Side-chain edits in a minibinder against SETD9

The target was human SET domain-containing protein 9 (SETD9).

Target sequence: MPGRLLRGLWQRWRRYKYRFVPWIALNLSHNPRTLRYVPEESKDKVISDEDVLGTLLKVFQALFLNDFNKQSEILSMLPESVKSKYQDLLAVEHQGVKLLENRHQQQSTFKPEEILYKTLGFSVAQATSSLISAGKGVFVTKGLVPKGAVVSMYPGTVYQKYEPIFFQSIGNPFIFRCLDGVLIDGNDKGISKVVYRSCNGRDRLGPLKMSDSTWLTSEIHNPLAVGQYVNNCSNDRAANVCYQEFDVPAVFPIELKQYLPNIAYSYDKQSPLRCVVLVALRDINQGEELFSNYYTIVS

Starting binder sequence: SKVRVTIEGSDPEKVREIVDRAVEIAEELGGEVVIRIEWRGDTVKVYIVVEGLSEEDAKRLAEEIRKIAEELGVKVEVKIKPEK

Predicted starting complex, target first:
Amino acid sequence: MPGRLLRGLWQRWRRYKYRFVPWIALNLSHNPRTLRYVPEESKDKVISDEDVLGTLLKVFQALFLNDFNKQSEILSMLPESVKSKYQDLLAVEHQGVKLLENRHQQQSTFKPEEILYKTLGFSVAQATSSLISAGKGVFVTKGLVPKGAVVSMYPGTVYQKYEPIFFQSIGNPFIFRCLDGVLIDGNDKGISKVVYRSCNGRDRLGPLKMSDSTWLTSEIHNPLAVGQYVNNCSNDRAANVCYQEFDVPAVFPIELKQYLPNIAYSYDKQSPLRCVVLVALRDINQGEELFSNYYTIVS
Amino acid sequence: SKVRVTIEGSDPEKVREIVDRAVEIAEELGGEVVIRIEWRGDTVKVYIVVEGLSEEDAKRLAEEIRKIAEELGVKVEVKIKPEK
């Protein structure tokens, strides 16, 4: 009688222990786990969620239109409410391509970095960090970044605060903890890479992808999706960006979801997809490296 | 050939070691890997599918996974299927 009740509670605790216990507790051995986080006072938003959304939609729309000939096939598979947004472009493409084929060949695609520059007035990219210890950093490669601009996005698989992040966290310096305990695994290698790809394949609708997996490759389609390589500030290198959390609204255009560098680990549609953007704290000149203020917990 | 692996264990670090090795071999062989990780009670359960392998490479992958699982005392089920 008492043993049966206690056994039931013990079994629920064991499931709870691994489901709700932070990933740090799963590393009870000497395997290091790391966790990036920001202090509570840094959670004040520099720009509104509407400004973040507007910037992402502007960039993603420009990326989509840059490759429109490939996107028109995807649009044919979508509801009329989506296709009607592009009816004029679909009609012009159908007729204009026949009349202007030579010009069409040269104007059909720009590199994603060029689209970013044309859209926001600046571009960013990964390169070897200016820090002596080597490794990647993120640089402003073209143009000027104004204070308050969305400069980058932190890519990766998103885990809700009640979801344990299992052994993906071992030896992984790219796990970002949001203020409410949501985790983003921004590692582009090993099991983290495979997990993201598996989730992306789970959620795709035929040729339409519900997230961007190209941040895992050398040919990224969303040039903002390099935020996991922004290095920590120091006394000699003051932070020039901050992190800002953003929940993707339910009305986000389905045809633009292919550029979101985040995907939920669970197929739980009750929670909005969390993204993290990096926002400029001051004007940032061409050639400057980006630095943020984050802390690392090692366990 | 397609290799399906199911791994079940109560020690997450031992299960991770098998998963890491399986992914490493599959990528070396040029296979496309799909993975899902679940927690079921006091055990972790991992489903791995590797596609795009020759029959010989699929057997090699299956053999290596079974070997590592036996050494670690972890339950695995490995099946090889044609890809059509």

All structures and outcomes described here were computed, and none was measured in an experiment.

The first round changed the binder's Trp39 to Tyr and Arg40 to Glu on strand 2, and Thr43 to Lys and Val44 to Ile on strand 3. Trp39 had rested against target Tyr18 and Phe166, while Val44 only grazed target Phe167. Together the edits strengthened predicted binding, and this design became the incumbent. Tyr39 met target Tyr18 and Pro164, and Ile44 settled against target Phe167. Positions 40 and 43 stayed out of contact, so fuller packing at 44 was a plausible contributor.

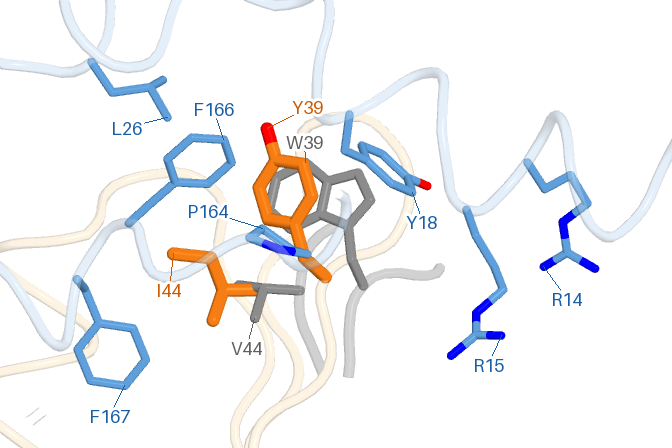
Trp39 to Tyr and Val44 to Ile, with old side chains gray, new ones orange, and target residues, including Tyr18, Pro164, Phe166 and Phe167, blue. Here and below, any dashes link polar atoms that lie close in one sampled model; only those that persist from model to model count as bonds in the text.

Round two changed Gly41 to Trp in a binder loop that had brushed target Tyr18. Predicted affinity was level with that of the incumbent, which was kept. Trp41 reached target Pro22, and binder Ser10 and Pro12 gained contacts, but binder Arg16 lost a hydrogen bond and Val19 left target Ile191. These changes may have cancelled out.

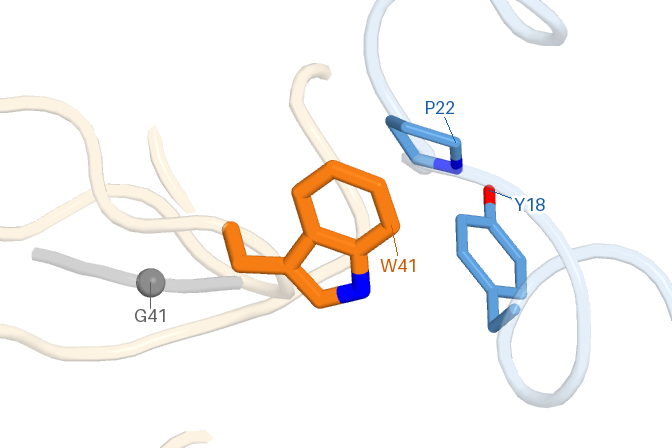
Gly41 to Trp, with target Tyr18 and Pro22.

Round three changed Tyr39 to Ile, Glu40 to Thr and Ile44 to Leu. Tyr39 had touched target Tyr18 and Pro164, and Ile44 target Phe167. The incumbent remained the better predicted binder. Ile39 now lay against target Phe166, and Leu44 against target Phe166 and Phe167. Losing the broad aromatic face at 39 may have mattered, although that edit was not isolated.

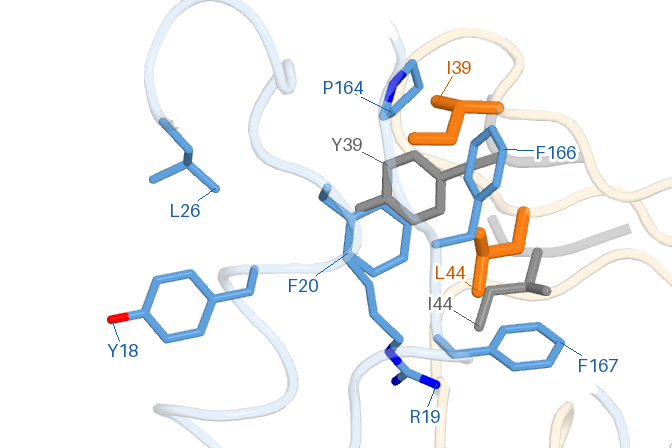
Tyr39 to Ile and Ile44 to Leu, with target residues including Tyr18, Pro164, Phe166 and Phe167.

Round four changed Val34 to Tyr and Arg36 to Glu on strand 2. Val34 had skimmed target Ser198, and Arg36 sat near the likewise positive target Arg202. The pair seemed not to matter for modelled binding and was set aside. The pose shifted, Tyr34 leaned on target Ser198, and binder Asp42 formed a salt bridge with target Lys17. The loss of a hydrogen bond from binder Arg16 perhaps offset these gains and any relief of repulsion.

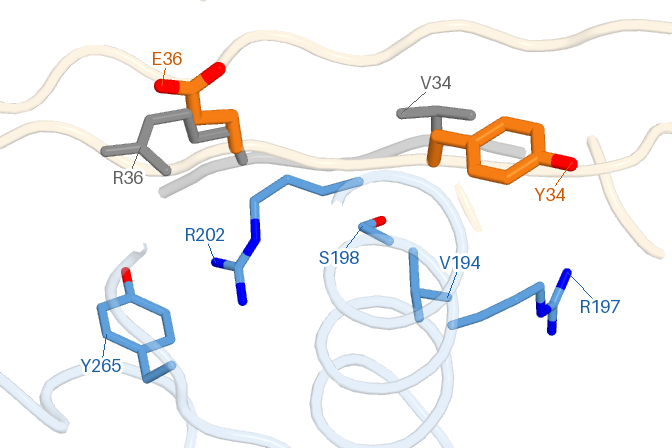
Val34 to Tyr and Arg36 to Glu, with target residues including Ser198 and Arg202.

Round five combined Val34 to Tyr, beside target Ser198, with Tyr39 to Trp, at the contact with target Tyr18 and Pro164. This variant was predicted to bind about as tightly as the incumbent, which stayed. Tyr34 again met target Ser198, while Trp39 covered target Val21, Pro22 and Phe166. Either aromatic residue appeared acceptable at 39.

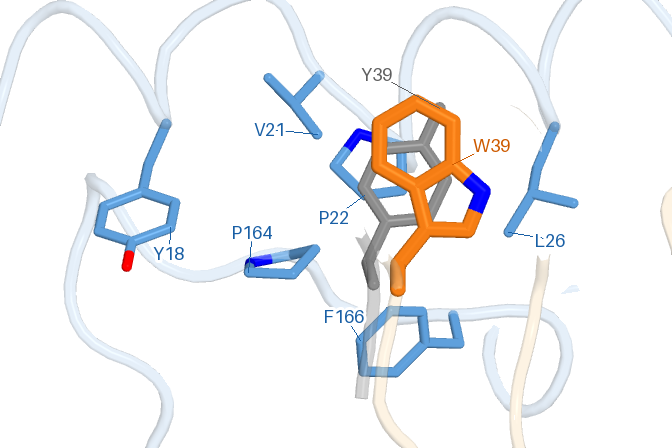
Tyr39 to Trp, with target residues including Tyr18, Val21, Pro22 and Phe166.

Round six changed Glu13 to Leu and Val15 to Ile on helix 1, together with Ile44 to Trp. Glu13 had hydrogen-bonded to target Asn31, Val15 had no stable partner, and Ile44 touched target Phe167. With these edits, the target was engaged far better in the prediction, and the design became the incumbent. Leu13 reached target Phe166, Ile15 reached target Phe167, and Trp44 spanned both rings as well as target Tyr18 and Pro164. Enclosing the two phenylalanines in nonpolar side chains probably explained the gain, though no single edit could be credited.

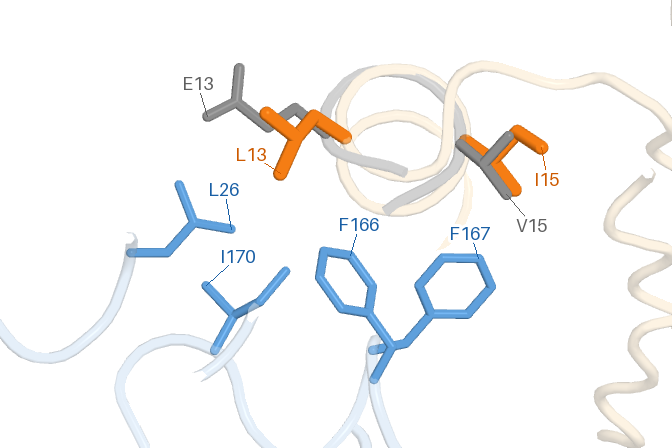
Glu13 to Leu and Val15 to Ile, with the old binder laid onto the new pose beside target Leu26, Phe166, Phe167 and Ile170.

Round seven changed only Val19 to Ile, at a helix 1 position touching target Ile191. The edit probably weakened predicted binding and was not kept. Ile19 held the same partner, but binder Leu13, Arg16 and Tyr39 lost packing against target Phe166, Ile170 and Tyr18, respectively. The extra bulk may have disturbed the fit in this background.

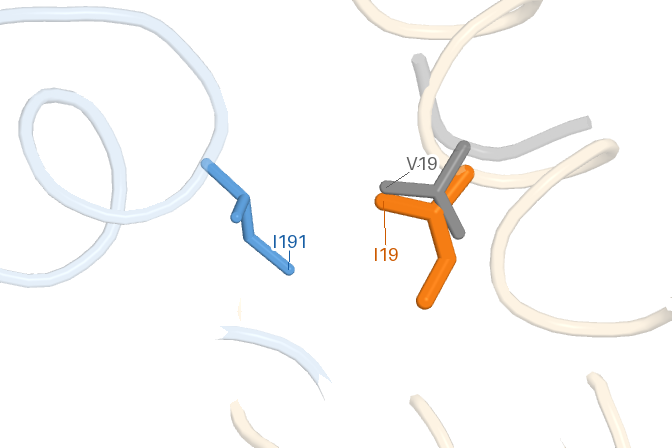
Val19 to Ile, with target Ile191.

Round eight joined Val19 to Ile with Val34 to Tyr, Glu38 to Arg and Val49 to Thr. Val19 had touched target Ile191 and Val34 had grazed target Ser198; the other two, on strands 2 and 3, lacked lasting contacts. Computed affinity fell, and the incumbent stood. Ile19 added target Phe167, Tyr34 met target Arg197, and binder Glu27 paired with target Lys193. However, binder Pro12, Leu13 and Val46 lost contacts with the target's phenylalanine pair, which may have cost more.

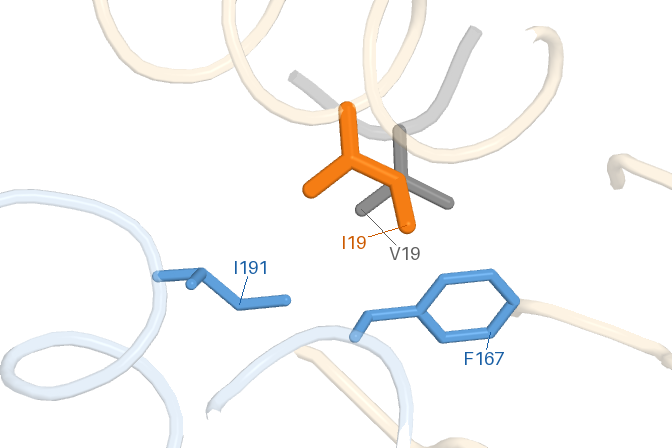
Val19 to Ile, with target Phe167 and Ile191.

Round nine tried just Val19 to Ile and Val34 to Tyr, next to target Ile191 and Ser198, respectively. The incumbent was predicted to be the better binder and was retained. Ile19 kept its partner and Tyr34 made only glancing contacts. As in round seven, binder Leu13 left target Phe166 and binder Tyr39 left target Tyr18, suggesting a similar disturbance.

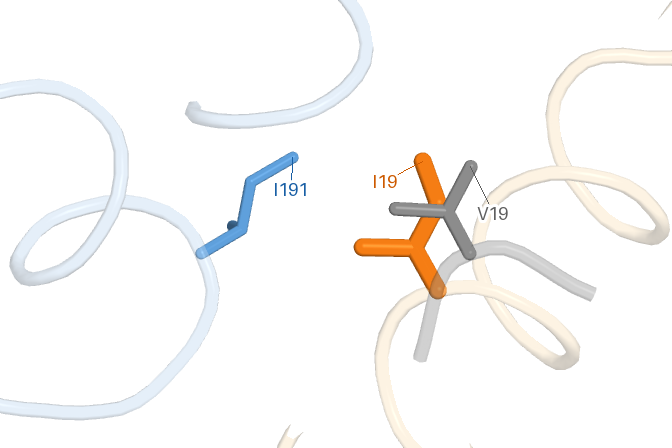
Val19 to Ile, beside target Ile191.

Round ten combined Val19 to Ile and Val34 to Tyr with Val23 to Ile and Glu40 to Ser. Val23, on helix 1, had rested on target Val194, while Glu40 had no regular partner. The combination seemed to help modelled binding and became the incumbent. Ile19 touched target Ile191, Ile23 bridged target Ile191 and Val194, and Tyr34 lay on target Ser198. Binder Arg16 regained a hydrogen bond to the backbone of target Ile170, and binder Glu27 formed a salt bridge with target Lys193. Comparison with round nine pointed to position 23, position 40 or both. Possibly the two isoleucines, a helical turn apart, fitted better together than Ile19 did alone.

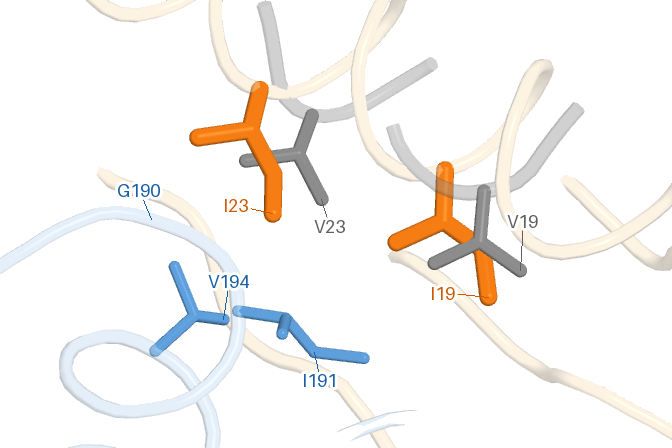
Val23 to Ile and Val19 to Ile, with target Gly190, Ile191 and Val194.

Round eleven changed Glu32 to Lys on strand 2 and Asp42 to Phe in the following loop. Glu32 had lightly touched target Arg197, and Asp42 had no persistent contact. The target was predicted to be engaged less well, so both edits were dropped. Lys32 lay against target Arg197, Phe42 only brushed target Tyr18, and the salt bridge from binder Glu27 disappeared. Placing a positive charge beside an arginine may have contributed.

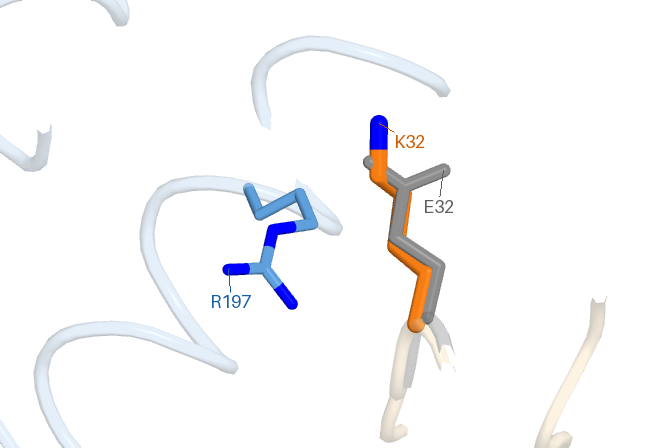
Glu32 to Lys, with target Arg197.

Round twelve changed Arg36 to Ile, Glu38 to Arg and Lys43 to Arg, all strand positions without a stable target partner. The edits left predicted binding about as it was and were not adopted. The new side chains also stayed out of contact, which presumably explained the indifference.

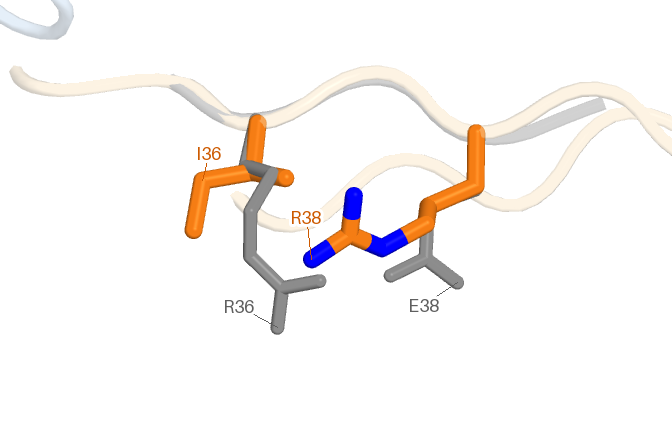
Arg36 to Ile and Glu38 to Arg, with no target residue near enough to draw.

Round thirteen made Arg36 to Trp, Glu38 to Arg and Lys43 to Arg at the same noncontacting positions. In the prediction this variant probably bound less tightly, and the incumbent held. It differed from the previous variant only at 36, yet Trp36 found no partner, so its own contacts offered no explanation. Indirect effects were possible, since binder Pro12 left target Phe167 and the Glu27 salt bridge was lost.

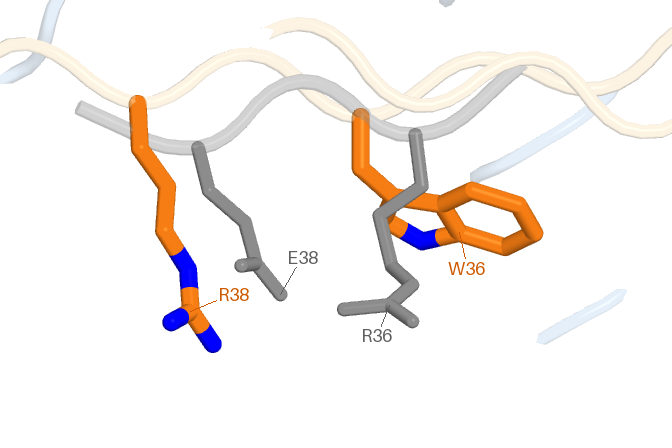
Arg36 to Trp and Glu38 to Arg, with no target residue near enough to draw.

Round fourteen changed Arg16 to Trp on helix 1 and Val33 to Asn on strand 2. Arg16 had lain against target Phe167 and Ile170 and hydrogen-bonded to their backbones, while Val33 touched target Val194. Expected affinity declined, and neither edit was kept. Trp16 contacted target Phe167, Ile170 and Ile191 without those hydrogen bonds. Asn33 stayed on target Val194 and hydrogen-bonded to target Arg197, but the Glu27 salt bridge was lost. The missing polar links, or an amide against a nonpolar valine, could have been responsible.

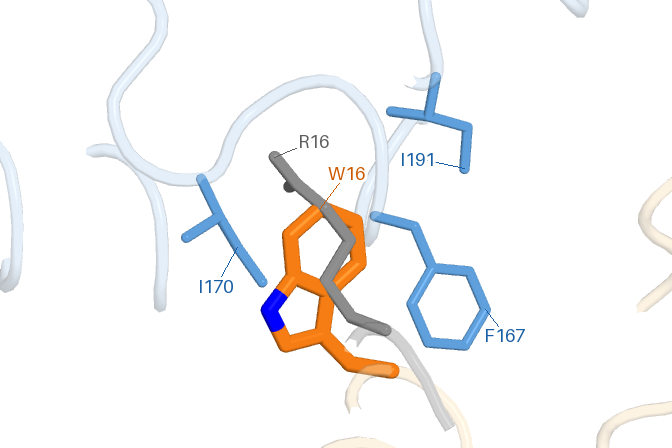
Arg16 to Trp, with target Phe167, Ile170 and Ile191.

The best design overall came from round ten and carried the edits of rounds one, six and ten. Its interface was modelled with confidence, and it was predicted to bind far better than the starting design.

Final binder sequence: SKVRVTIEGSDPLKIREIIDRAIEIAEELGGEVYIRIEYSGDKWKVYIVVEGLSEEDAKRLAEEIRKIAEELGVKVEVKIKPEK

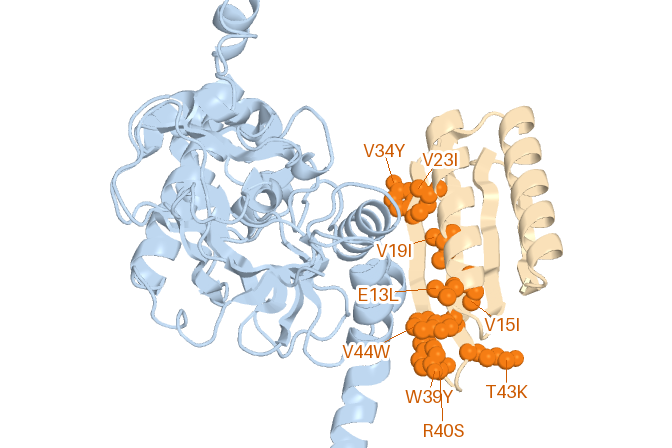
The final complex, with the target pale blue, the binder pale orange, and side chains that differ from the start as orange spheres.

The predictions favored a binder that covered two nonpolar patches. Around target Phe166 and Phe167 and nearby Tyr18 and Ile170, they favored Trp at binder position 44, an aromatic residue at 39, and nonpolar Pro12, Leu13, Ile15 and Ile37. On the target helix bearing Ile191, Val194 and Val195, they favored branched aliphatic residues at binder positions 19, 23, 33 and 35, although Ile19 succeeded only in the design that also carried Ile23 and Ser40.

Polar links completed the favored interface: binder Arg16 to the backbones of target Phe167 and Ile170, a backbone hydrogen bond between binder Ile35 and target Ser198, and binder Glu27 to target Lys193, a salt bridge that was not sufficient by itself. Binder positions 34, 38, 41 and 43 showed little sign of preference. The predictions counselled against loosening contact with the target's phenylalanine pair and, less certainly because the edits came in groups, against Trp16, Lys32, Asn33, Trp36, Ile39 and Phe42 in the binder.